# Substitutions in a minibinder against a jacalin-like lectin domain

The target was a jacalin-like lectin domain protein from an unclassified Methanothrix.

Target sequence: MARRLLRALMALIFLLQLTGSGLGDSAQTYRLGPSGGFGGSHFMDDPIPAGAHISKVVIHAGDYIDSIQLVYETADHAQIPLNRHGGTGGGVYEFVLGEGESIREIRGRCGDVVDSIQIATASTTSPAYGGPGGSREFVYQIPPGLELVGLWGQSGELLDALGIVLRPK

Starting binder sequence: MLSEAEITALAIKILPLGFEEALKEIDVDVEEIEEKKLKIKSGDLTIIYKKNSDNEVEVQILDKDGKIKQHFNVIRDKPKQ

This is the structural model for those sequences.
Amino acid sequence: MARRLLRALMALIFLLQLTGSGLGDSAQTYRLGPSGGFGGSHFMDDPIPAGAHISKVVIHAGDYIDSIQLVYETADHAQIPLNRHGGTGGGVYEFVLGEGESIREIRGRCGDVVDSIQIATASTTSPAYGGPGGSREFVYQIPPGLELVGLWGQSGELLDALGIVLRPK
Amino acid sequence: MLSEAEITALAIKILPLGFEEALKEIDVDVEEIEEKKLKIKSGDLTIIYKKNSDNEVEVQILDKDGKIKQHFNVIRDKPKQ
């Protein structure tokens, strides 16, 4: 037990050193996913600038996820919305991040579209947005030393597929 | 047993290093290792990594019954210059 835990911890520390080299805005990015279907059109956010942070996530949802949108806050405290990925149907929900909070996990269900999304920080878990459908689960747990800096996937009138974009901190 | 975050971290490490080098510091049961495919066991899970290219690894996580729990890609994008 202790030897396996130590080896796993050492591997994680080594990965953080490889990915955490301070490259600023030229840092290597990684995409996870996407999860969902093949409808709609491709989208990918430009990664948020170094020194900015995600301040909230705006979700339109009903029986499915209609759209998702990141909003980030600059070092000068300006609120900058990224593109809305999907339509304006359903109800509108916001997941607001507190001071110093970051997204650590995005999970949900999908099939031909994204049916539901739930978002977590170290201290807070959102309600599950959307409906109960979807034959497949997706879980994006963000490794320590990486941060969420954008979304990618497929969208149209709904969010057809969702992935995430990560960068070393 | 590896967490979801650790499974993702290994996929990211595989991209620059390949399977054998990425595995040097990790204590998992290697069930298969081929040029473009790595199959490991961690607890009741089976994790399959497929190298689709130098910049893309496909990940499948299977439960003890062989049912797919998750299936996703990990893609390394080059920095803009």

All structures and binding outcomes described here were predicted by computation, and none was measured in an experiment.

1. The first mutant, E4T/Q70M/D77Q, was made from the starting binder, which served as the initial template. Binder Glu4 had rested against target Val139 and Gln141, Gln70 had hydrogen-bonded to the Val139 backbone, and Asp77 had formed a salt bridge with target Arg31. Computed binding went down. In a shifted pose, Thr4 lost Val139, Met70 lost the hydrogen bond, and Gln77 offered Arg31 only a neutral hydrogen bond. Any of these losses could have contributed.

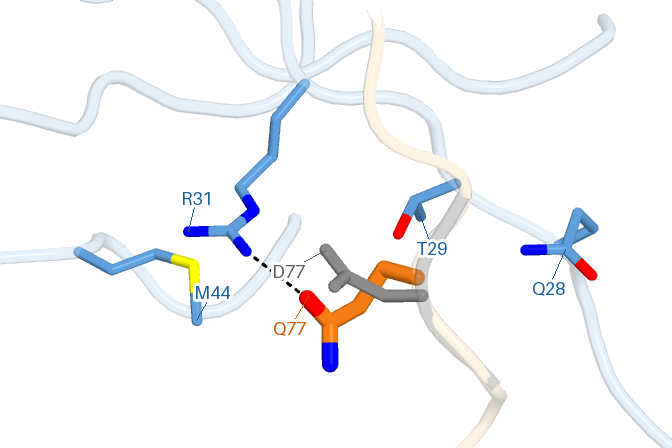
D77Q beside target Gln28, Thr29, Arg31 and Met44, with the old side chain in gray, the new one in orange and target residues in blue. Each close-up shows one of several predicted models, with close polar atoms joined by dashes; a bond that most other predictions lack is treated as absent in the text.

2. I12E replaced an isoleucine in the binder's first helix that lay against target Tyr30. Computed binding fell steeply. Glu12 still met Tyr30 and also reached target Leu146, but a carboxylate among these largely nonpolar side chains probably gave up water without finding a compensating charge.

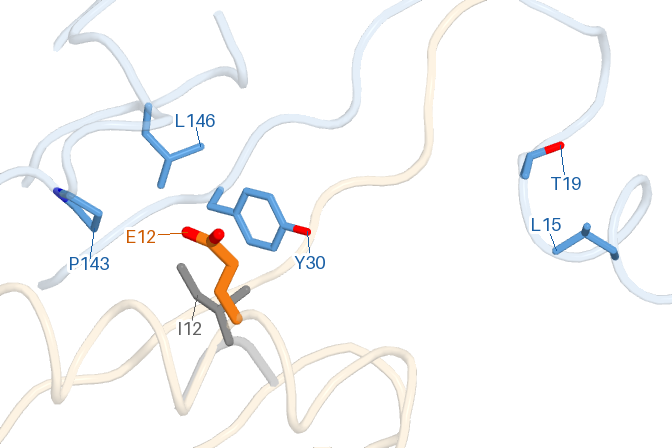
I12E with target Tyr30, Pro143 and Leu146.

3. In the binder's fifth strand, N73P changed a residue whose backbone and side chain both hydrogen-bonded to the backbone of target Gly33. Computed binding was essentially unchanged, and the template was retained. The pose shifted, but Pro73 kept the bond between the backbones and leaned against Gly33. Proline has no amide hydrogen to donate, so this position apparently needed only its carbonyl.

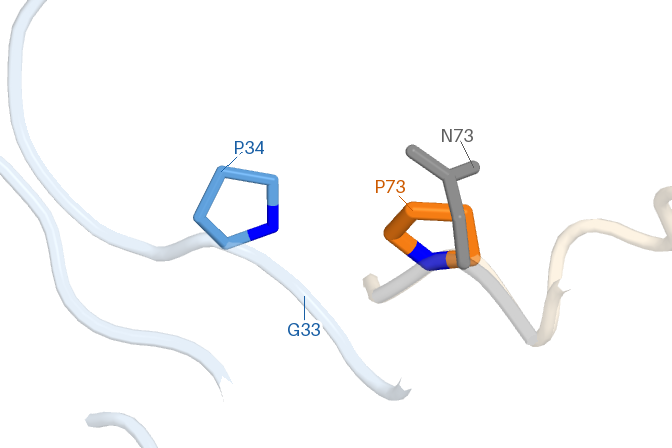
N73P next to target Gly33 and Pro34.

4. A5E enlarged a helix residue that touched target Gln141 and hydrogen-bonded to it through the backbone. The substitution lowered computed binding. Glu5 formed a salt bridge with target Arg104 but left Gln141, and binder Gln70 lost its bond to target Val139. The new ion pair seemingly did not repay those losses.

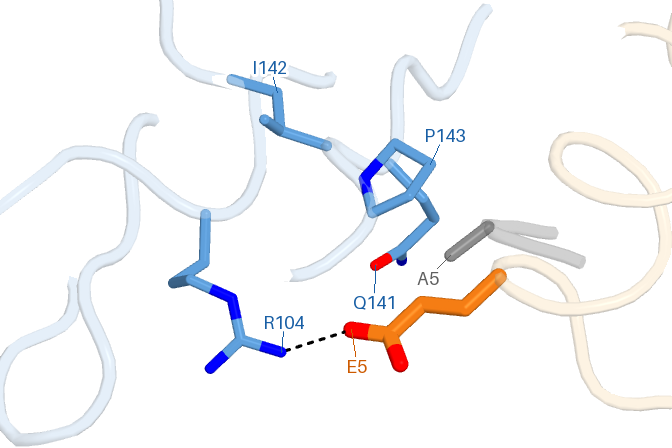
A5E near target Arg104, Gln141 and Pro143.

5. D77K reversed the charge of the binder loop residue that paired with target Arg31 and made backbone hydrogen bonds to target Gln28 and Thr29. A large drop in computed binding followed. Lys77 kept the Thr29 bond, lost the one to Gln28 and placed a positive charge beside Arg31, probably turning an attraction into a repulsion.

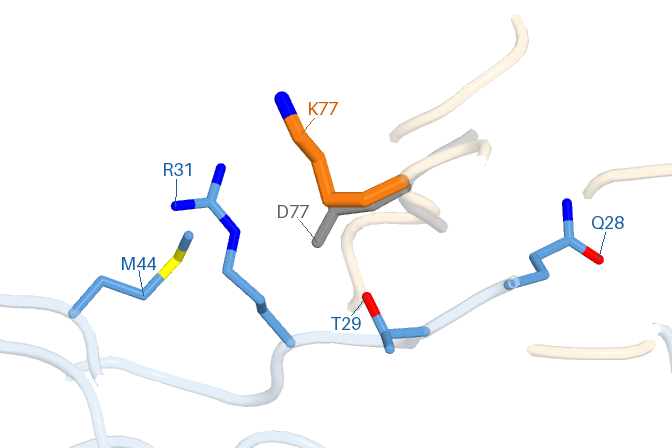
D77K with target Gln28, Thr29 and Arg31.

6. Near the binder's C-terminus, P79S removed a proline that lay across target Ser26, Ala27 and Gln28. Computed binding held steady, and the substitution was not kept. Ser79 only grazed Ser26 and Gln28, which suggested that the proline's contacts had contributed little.

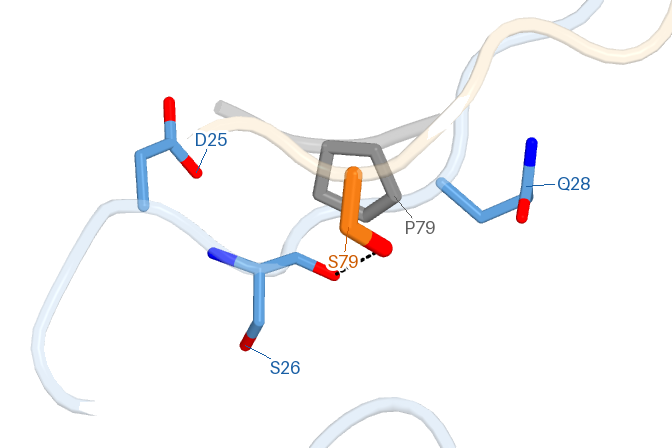
P79S near target Asp25, Ser26 and Gln28, with the old binder laid onto the new pose.

7. The mutant I12F/K13M/I75K altered binder residues that touched, respectively, target Tyr30, Phe14, and both Arg31 and Trp152. Computed binding declined. Phe12 spread over target Leu12, Tyr30, Leu32, Pro143 and Leu146, and Met13 met target Leu15, but binder Thr8 lost Leu32 and Pro143, and Ala5 lost its bond to target Gln141. Lys75 left Trp152 and brought a like charge close to Arg31. Crowding by the new ring and charge repulsion were both plausible causes.

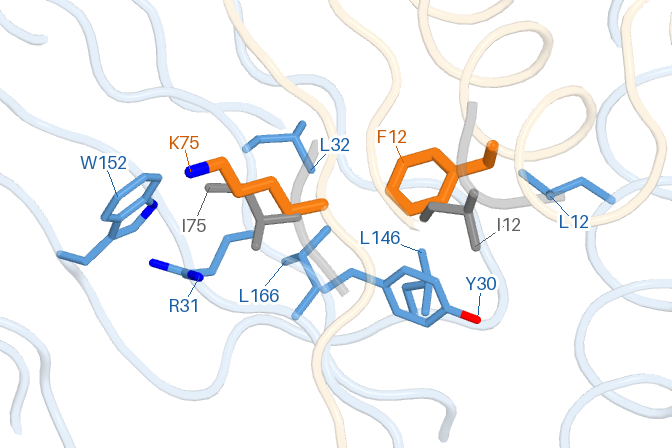
I12F and I75K among target Tyr30, Arg31, Leu32, Leu146 and Trp152.

8. E4V exchanged the helix glutamate lying against target Val139 and Gln141 for a small, branched hydrocarbon. Computed binding went up, and this mutant became the template. Val4 kept both neighbors and added a backbone hydrogen bond to Gln141. A nonpolar side chain probably suited Val139 better than a charged one and may have let the helix settle more favorably.

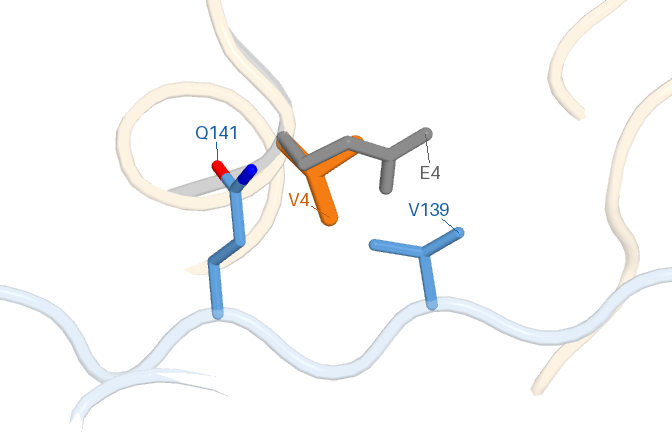
E4V against target Val139 and Gln141.

9. V4S/L10M/I75Q changed binder Val4, beside target Val139 and Gln141; Leu10, which had no steady target contact; and Ile75, beside target Arg31 and Trp152. The result was a decrease in computed binding. The pose shifted, and Met10 stayed out of contact. Ser4 hydrogen-bonded to the Val139 backbone and Gln75 to Arg31, but the nonpolar contacts with Val139 and Trp152 disappeared. The added polar bonds may have been a poor exchange for that packing.

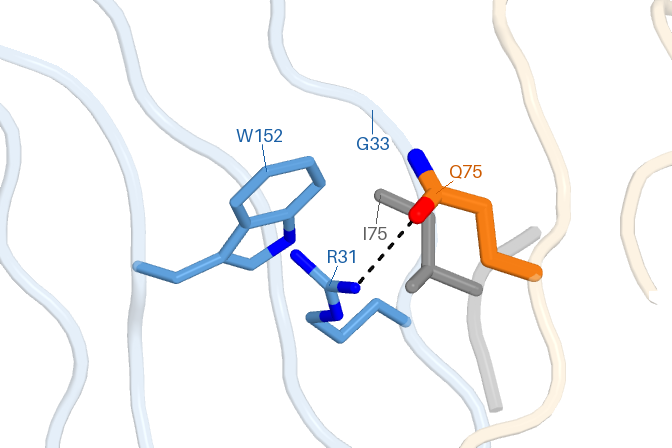
I75Q with target Arg31, Gly33 and Trp152.

10. K13F put an aromatic ring in place of a helix lysine that, in this template, only brushed target Leu15. Computed binding hardly moved, so the template stood. Phe13 met target Leu12 in a shifted pose, but extra hydrophobic surface here appeared to offer little.

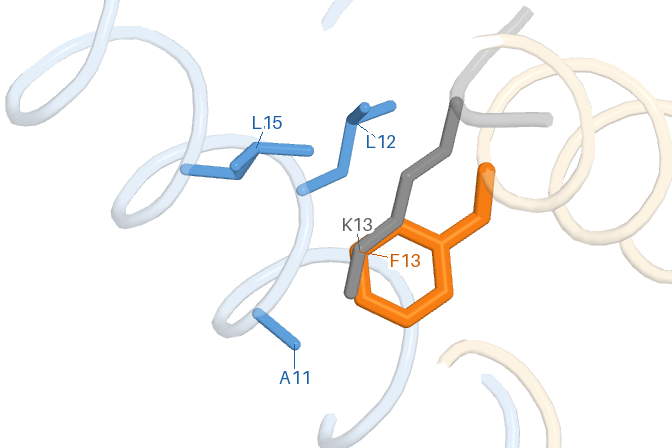
K13F near target Ala11, Leu12 and Leu15.

11. In A9V/D27E/D77Y, the replaced binder residues were Ala9, which touched target Pro143, and the loop residues Asp27 and Asp77, which formed salt bridges with target Arg4 and Arg31, respectively. Computed binding went down. Val9 added target Phe14, but Glu27 had no steady partner and Tyr77 kept only the backbone bond to target Thr29. The lost ion pairs were a likely cause, although their separate effects could not be resolved.

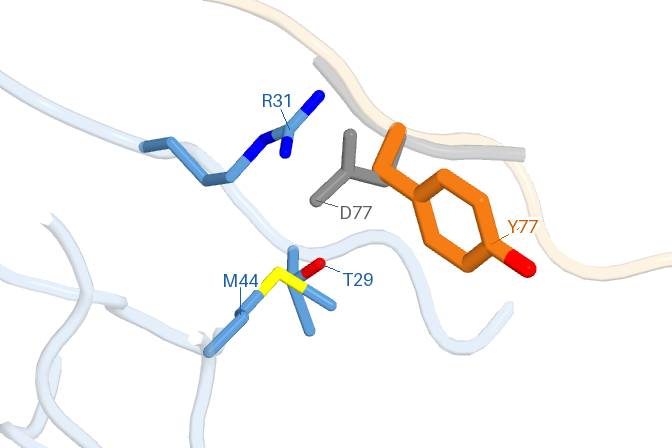
D77Y beside target Thr29, Arg31 and Met44.

12. L10M/P16K/N73Q combined substitutions at binder Leu10 and Pro16, neither in steady contact with the target, with one at Asn73, whose backbone bonded to target Gly33. Computed binding stayed about level, and none was carried forward. The pose shifted and Lys16 hydrogen-bonded to the backbone of target Leu18, while Met10 remained out of contact. Gln73 preserved the Gly33 bond, again suggesting that the main chain mattered most there.

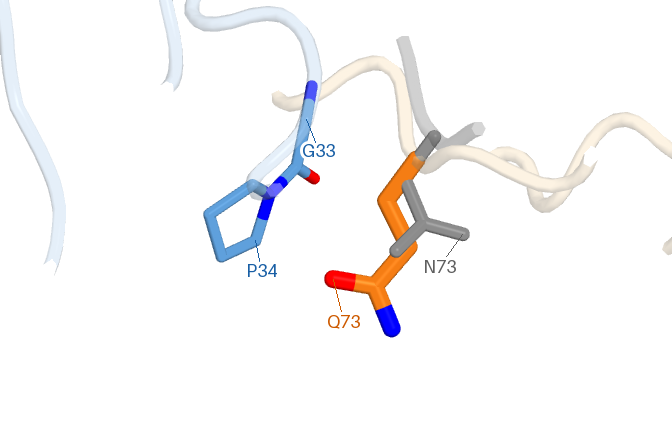
N73Q next to target Gly33 and Pro34.

13. V4E/A5E/P79L replaced binder Val4 and Ala5, both backbone-bonded to target Gln141, and Pro79, which touched target Gln28. Computed binding dropped sharply. The pose shifted, both backbone bonds were lost, and Glu4 left target Val139 and lay near the like charge of target Glu105. Glu5 touched target Gln141 and Pro144, and Leu79 met target Ala27. Undoing the favorable E4V substitution probably explained part of the fall, and the adjacent acid may have deepened it.

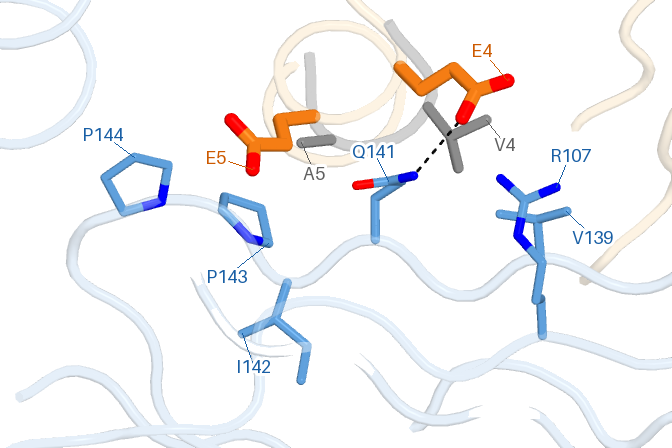
V4E and A5E with target Val139, Gln141, Pro143 and Pro144.

14. D77L substituted a hydrocarbon of similar size for the binder aspartate that paired with target Arg31. This reduced computed binding. Leu77 still touched Arg31 and bonded to the backbone of target Thr29, but lost the salt bridge and the bond to target Gln28. The drop was smaller than with lysine on the earlier template, consistent with losing an attraction without adding a repulsion.

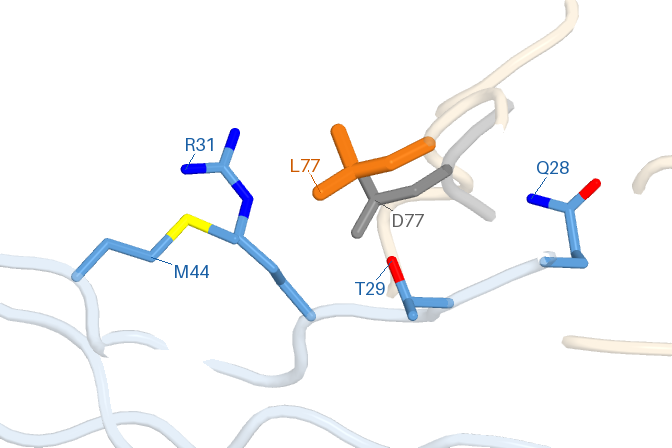
D77L with target Gln28, Thr29 and Arg31.

15. The mutant P16N/Q70L/N73P changed binder Pro16, which lacked a steady contact, and Gln70 and Asn73, which hydrogen-bonded to the backbones of target Val139 and Gly33. Computed binding rose, and all three substitutions entered the template. In a shifted pose, Asn16 touched target Leu23 and hydrogen-bonded to target Tyr30. Leu70 traded its hydrogen bond for packing along target Glu137, Phe138 and Val139, and Pro73 kept the Gly33 bond. Because N73P alone had been neutral earlier, the other substitutions were likelier contributors, but neither was isolated.

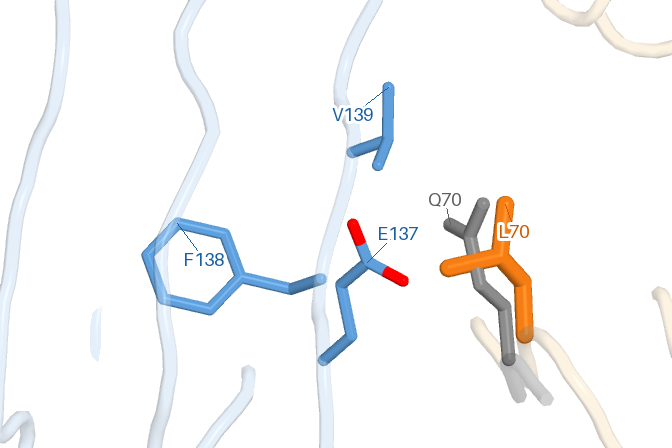
Q70L along target Glu137, Phe138 and Val139.

16. V4I/T8I/Q81K altered binder Val4, against target Val139 and Gln141; Thr8, against target Leu32 and Pro143; and the terminal Gln81, which had no steady partner. There was no clear change in computed binding, and the template was kept. Both isoleucines retained their predecessors' contacts, and Lys81 stayed free. The helix face apparently accommodated larger branched side chains without profiting from them.

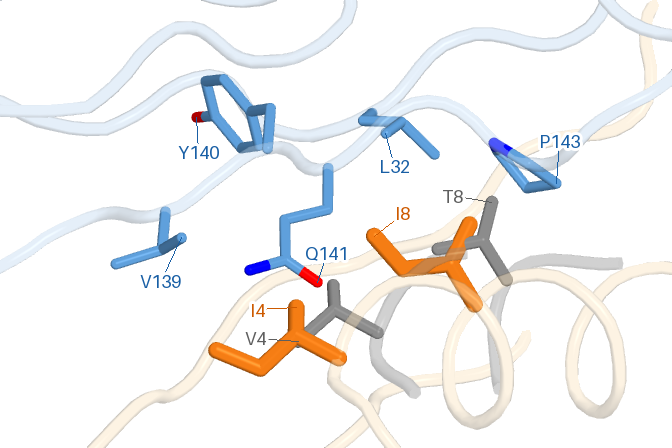
T8I and V4I with target Leu32, Val139, Gln141 and Pro143.

17. M1E/A5E/K13E introduced glutamates at binder Met1, which made no steady contact; Ala5, which bonded to target Gln141; and Lys13, which skimmed target Gln17. Computed binding remained much the same, and the mutant was set aside. The pose shifted, Glu1 stayed free, Glu13 touched target Leu9, and binder Val4 lost its Gln141 bond. Unlike in the earlier A5E mutants, Glu5 kept its own backbone bond to Gln141, which may explain why it was tolerated.

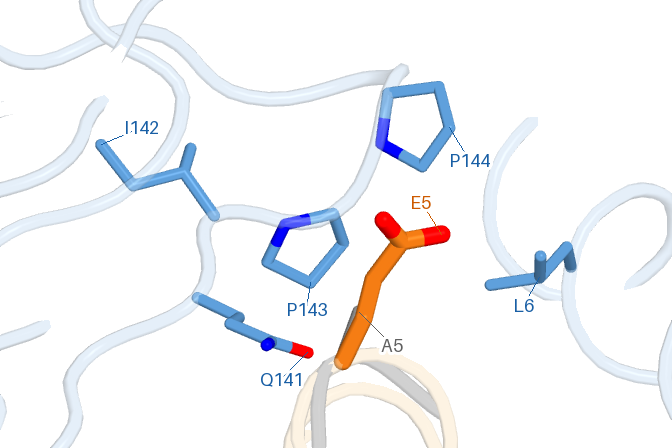
A5E near target Gln141, Pro143 and Pro144, with the old binder laid onto the new pose.

18. L70I moved the branch point of the binder side chain lying along target Glu137, Phe138 and Val139. Computed binding was effectively unaltered, and leucine was retained. In a shifted pose, Ile70 touched only Val139, while binder Phe72 gained contact with target Tyr140. Either the new contact compensated or the lost ones had mattered little.

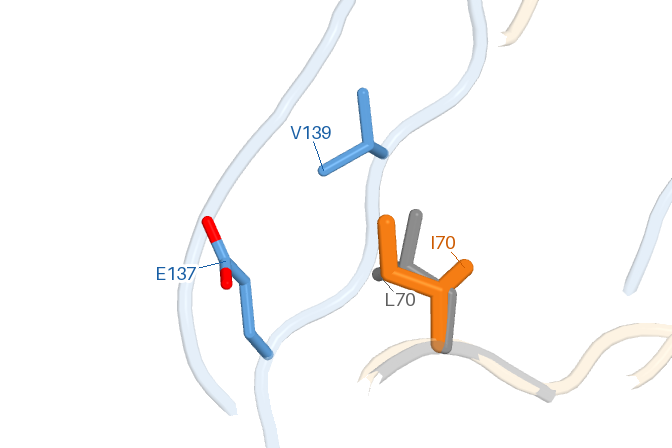
L70I beside target Glu137 and Val139, with the old binder laid onto the new pose.

The best design overall was mutant 15, which carried E4V/P16N/Q70L/N73P and had higher computed binding than the starting binder, with a confidently predicted interface.

Final binder sequence: MLSVAEITALAIKILNLGFEEALKEIDVDVEEIEEKKLKIKSGDLTIIYKKNSDNEVEVQILDKDGKIKLHFPVIRDKPKQ

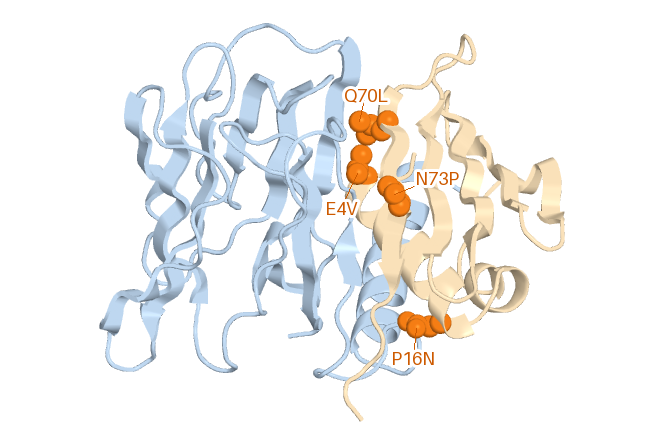
The whole final complex, with the target in pale blue, the binder in pale orange and side chains that differ from the start as orange spheres.

The predictions favored a binder that met this target with a largely nonpolar helix face and a backbone-paired strand. On the helix, they favored a branched hydrocarbon at position 4 against target Val139 and Gln141, a backbone bond from position 5 to Gln141, threonine or isoleucine at 8 against target Leu32 and Pro143, and isoleucine at 12 against target Tyr30. Asn16, bonded to Tyr30, and leucine or isoleucine at 70, against Val139, were favored as part of a combination.

Along the strand and following loop, binder positions 73, 75 and 77 paired with the backbones of target Gly33, Arg31 and Thr29. Position 73 accepted varied side chains, whereas the favored designs kept Ile75 against target Trp152 and, most clearly, Asp77 opposite Arg31. Positions 13 and 79 were permissive. The predictions argued against glutamate at binder position 4 or 12, substitutions at 5 that broke its Gln141 bond, loss of the acid at 77 and, above all, a positive charge there beside target Arg31.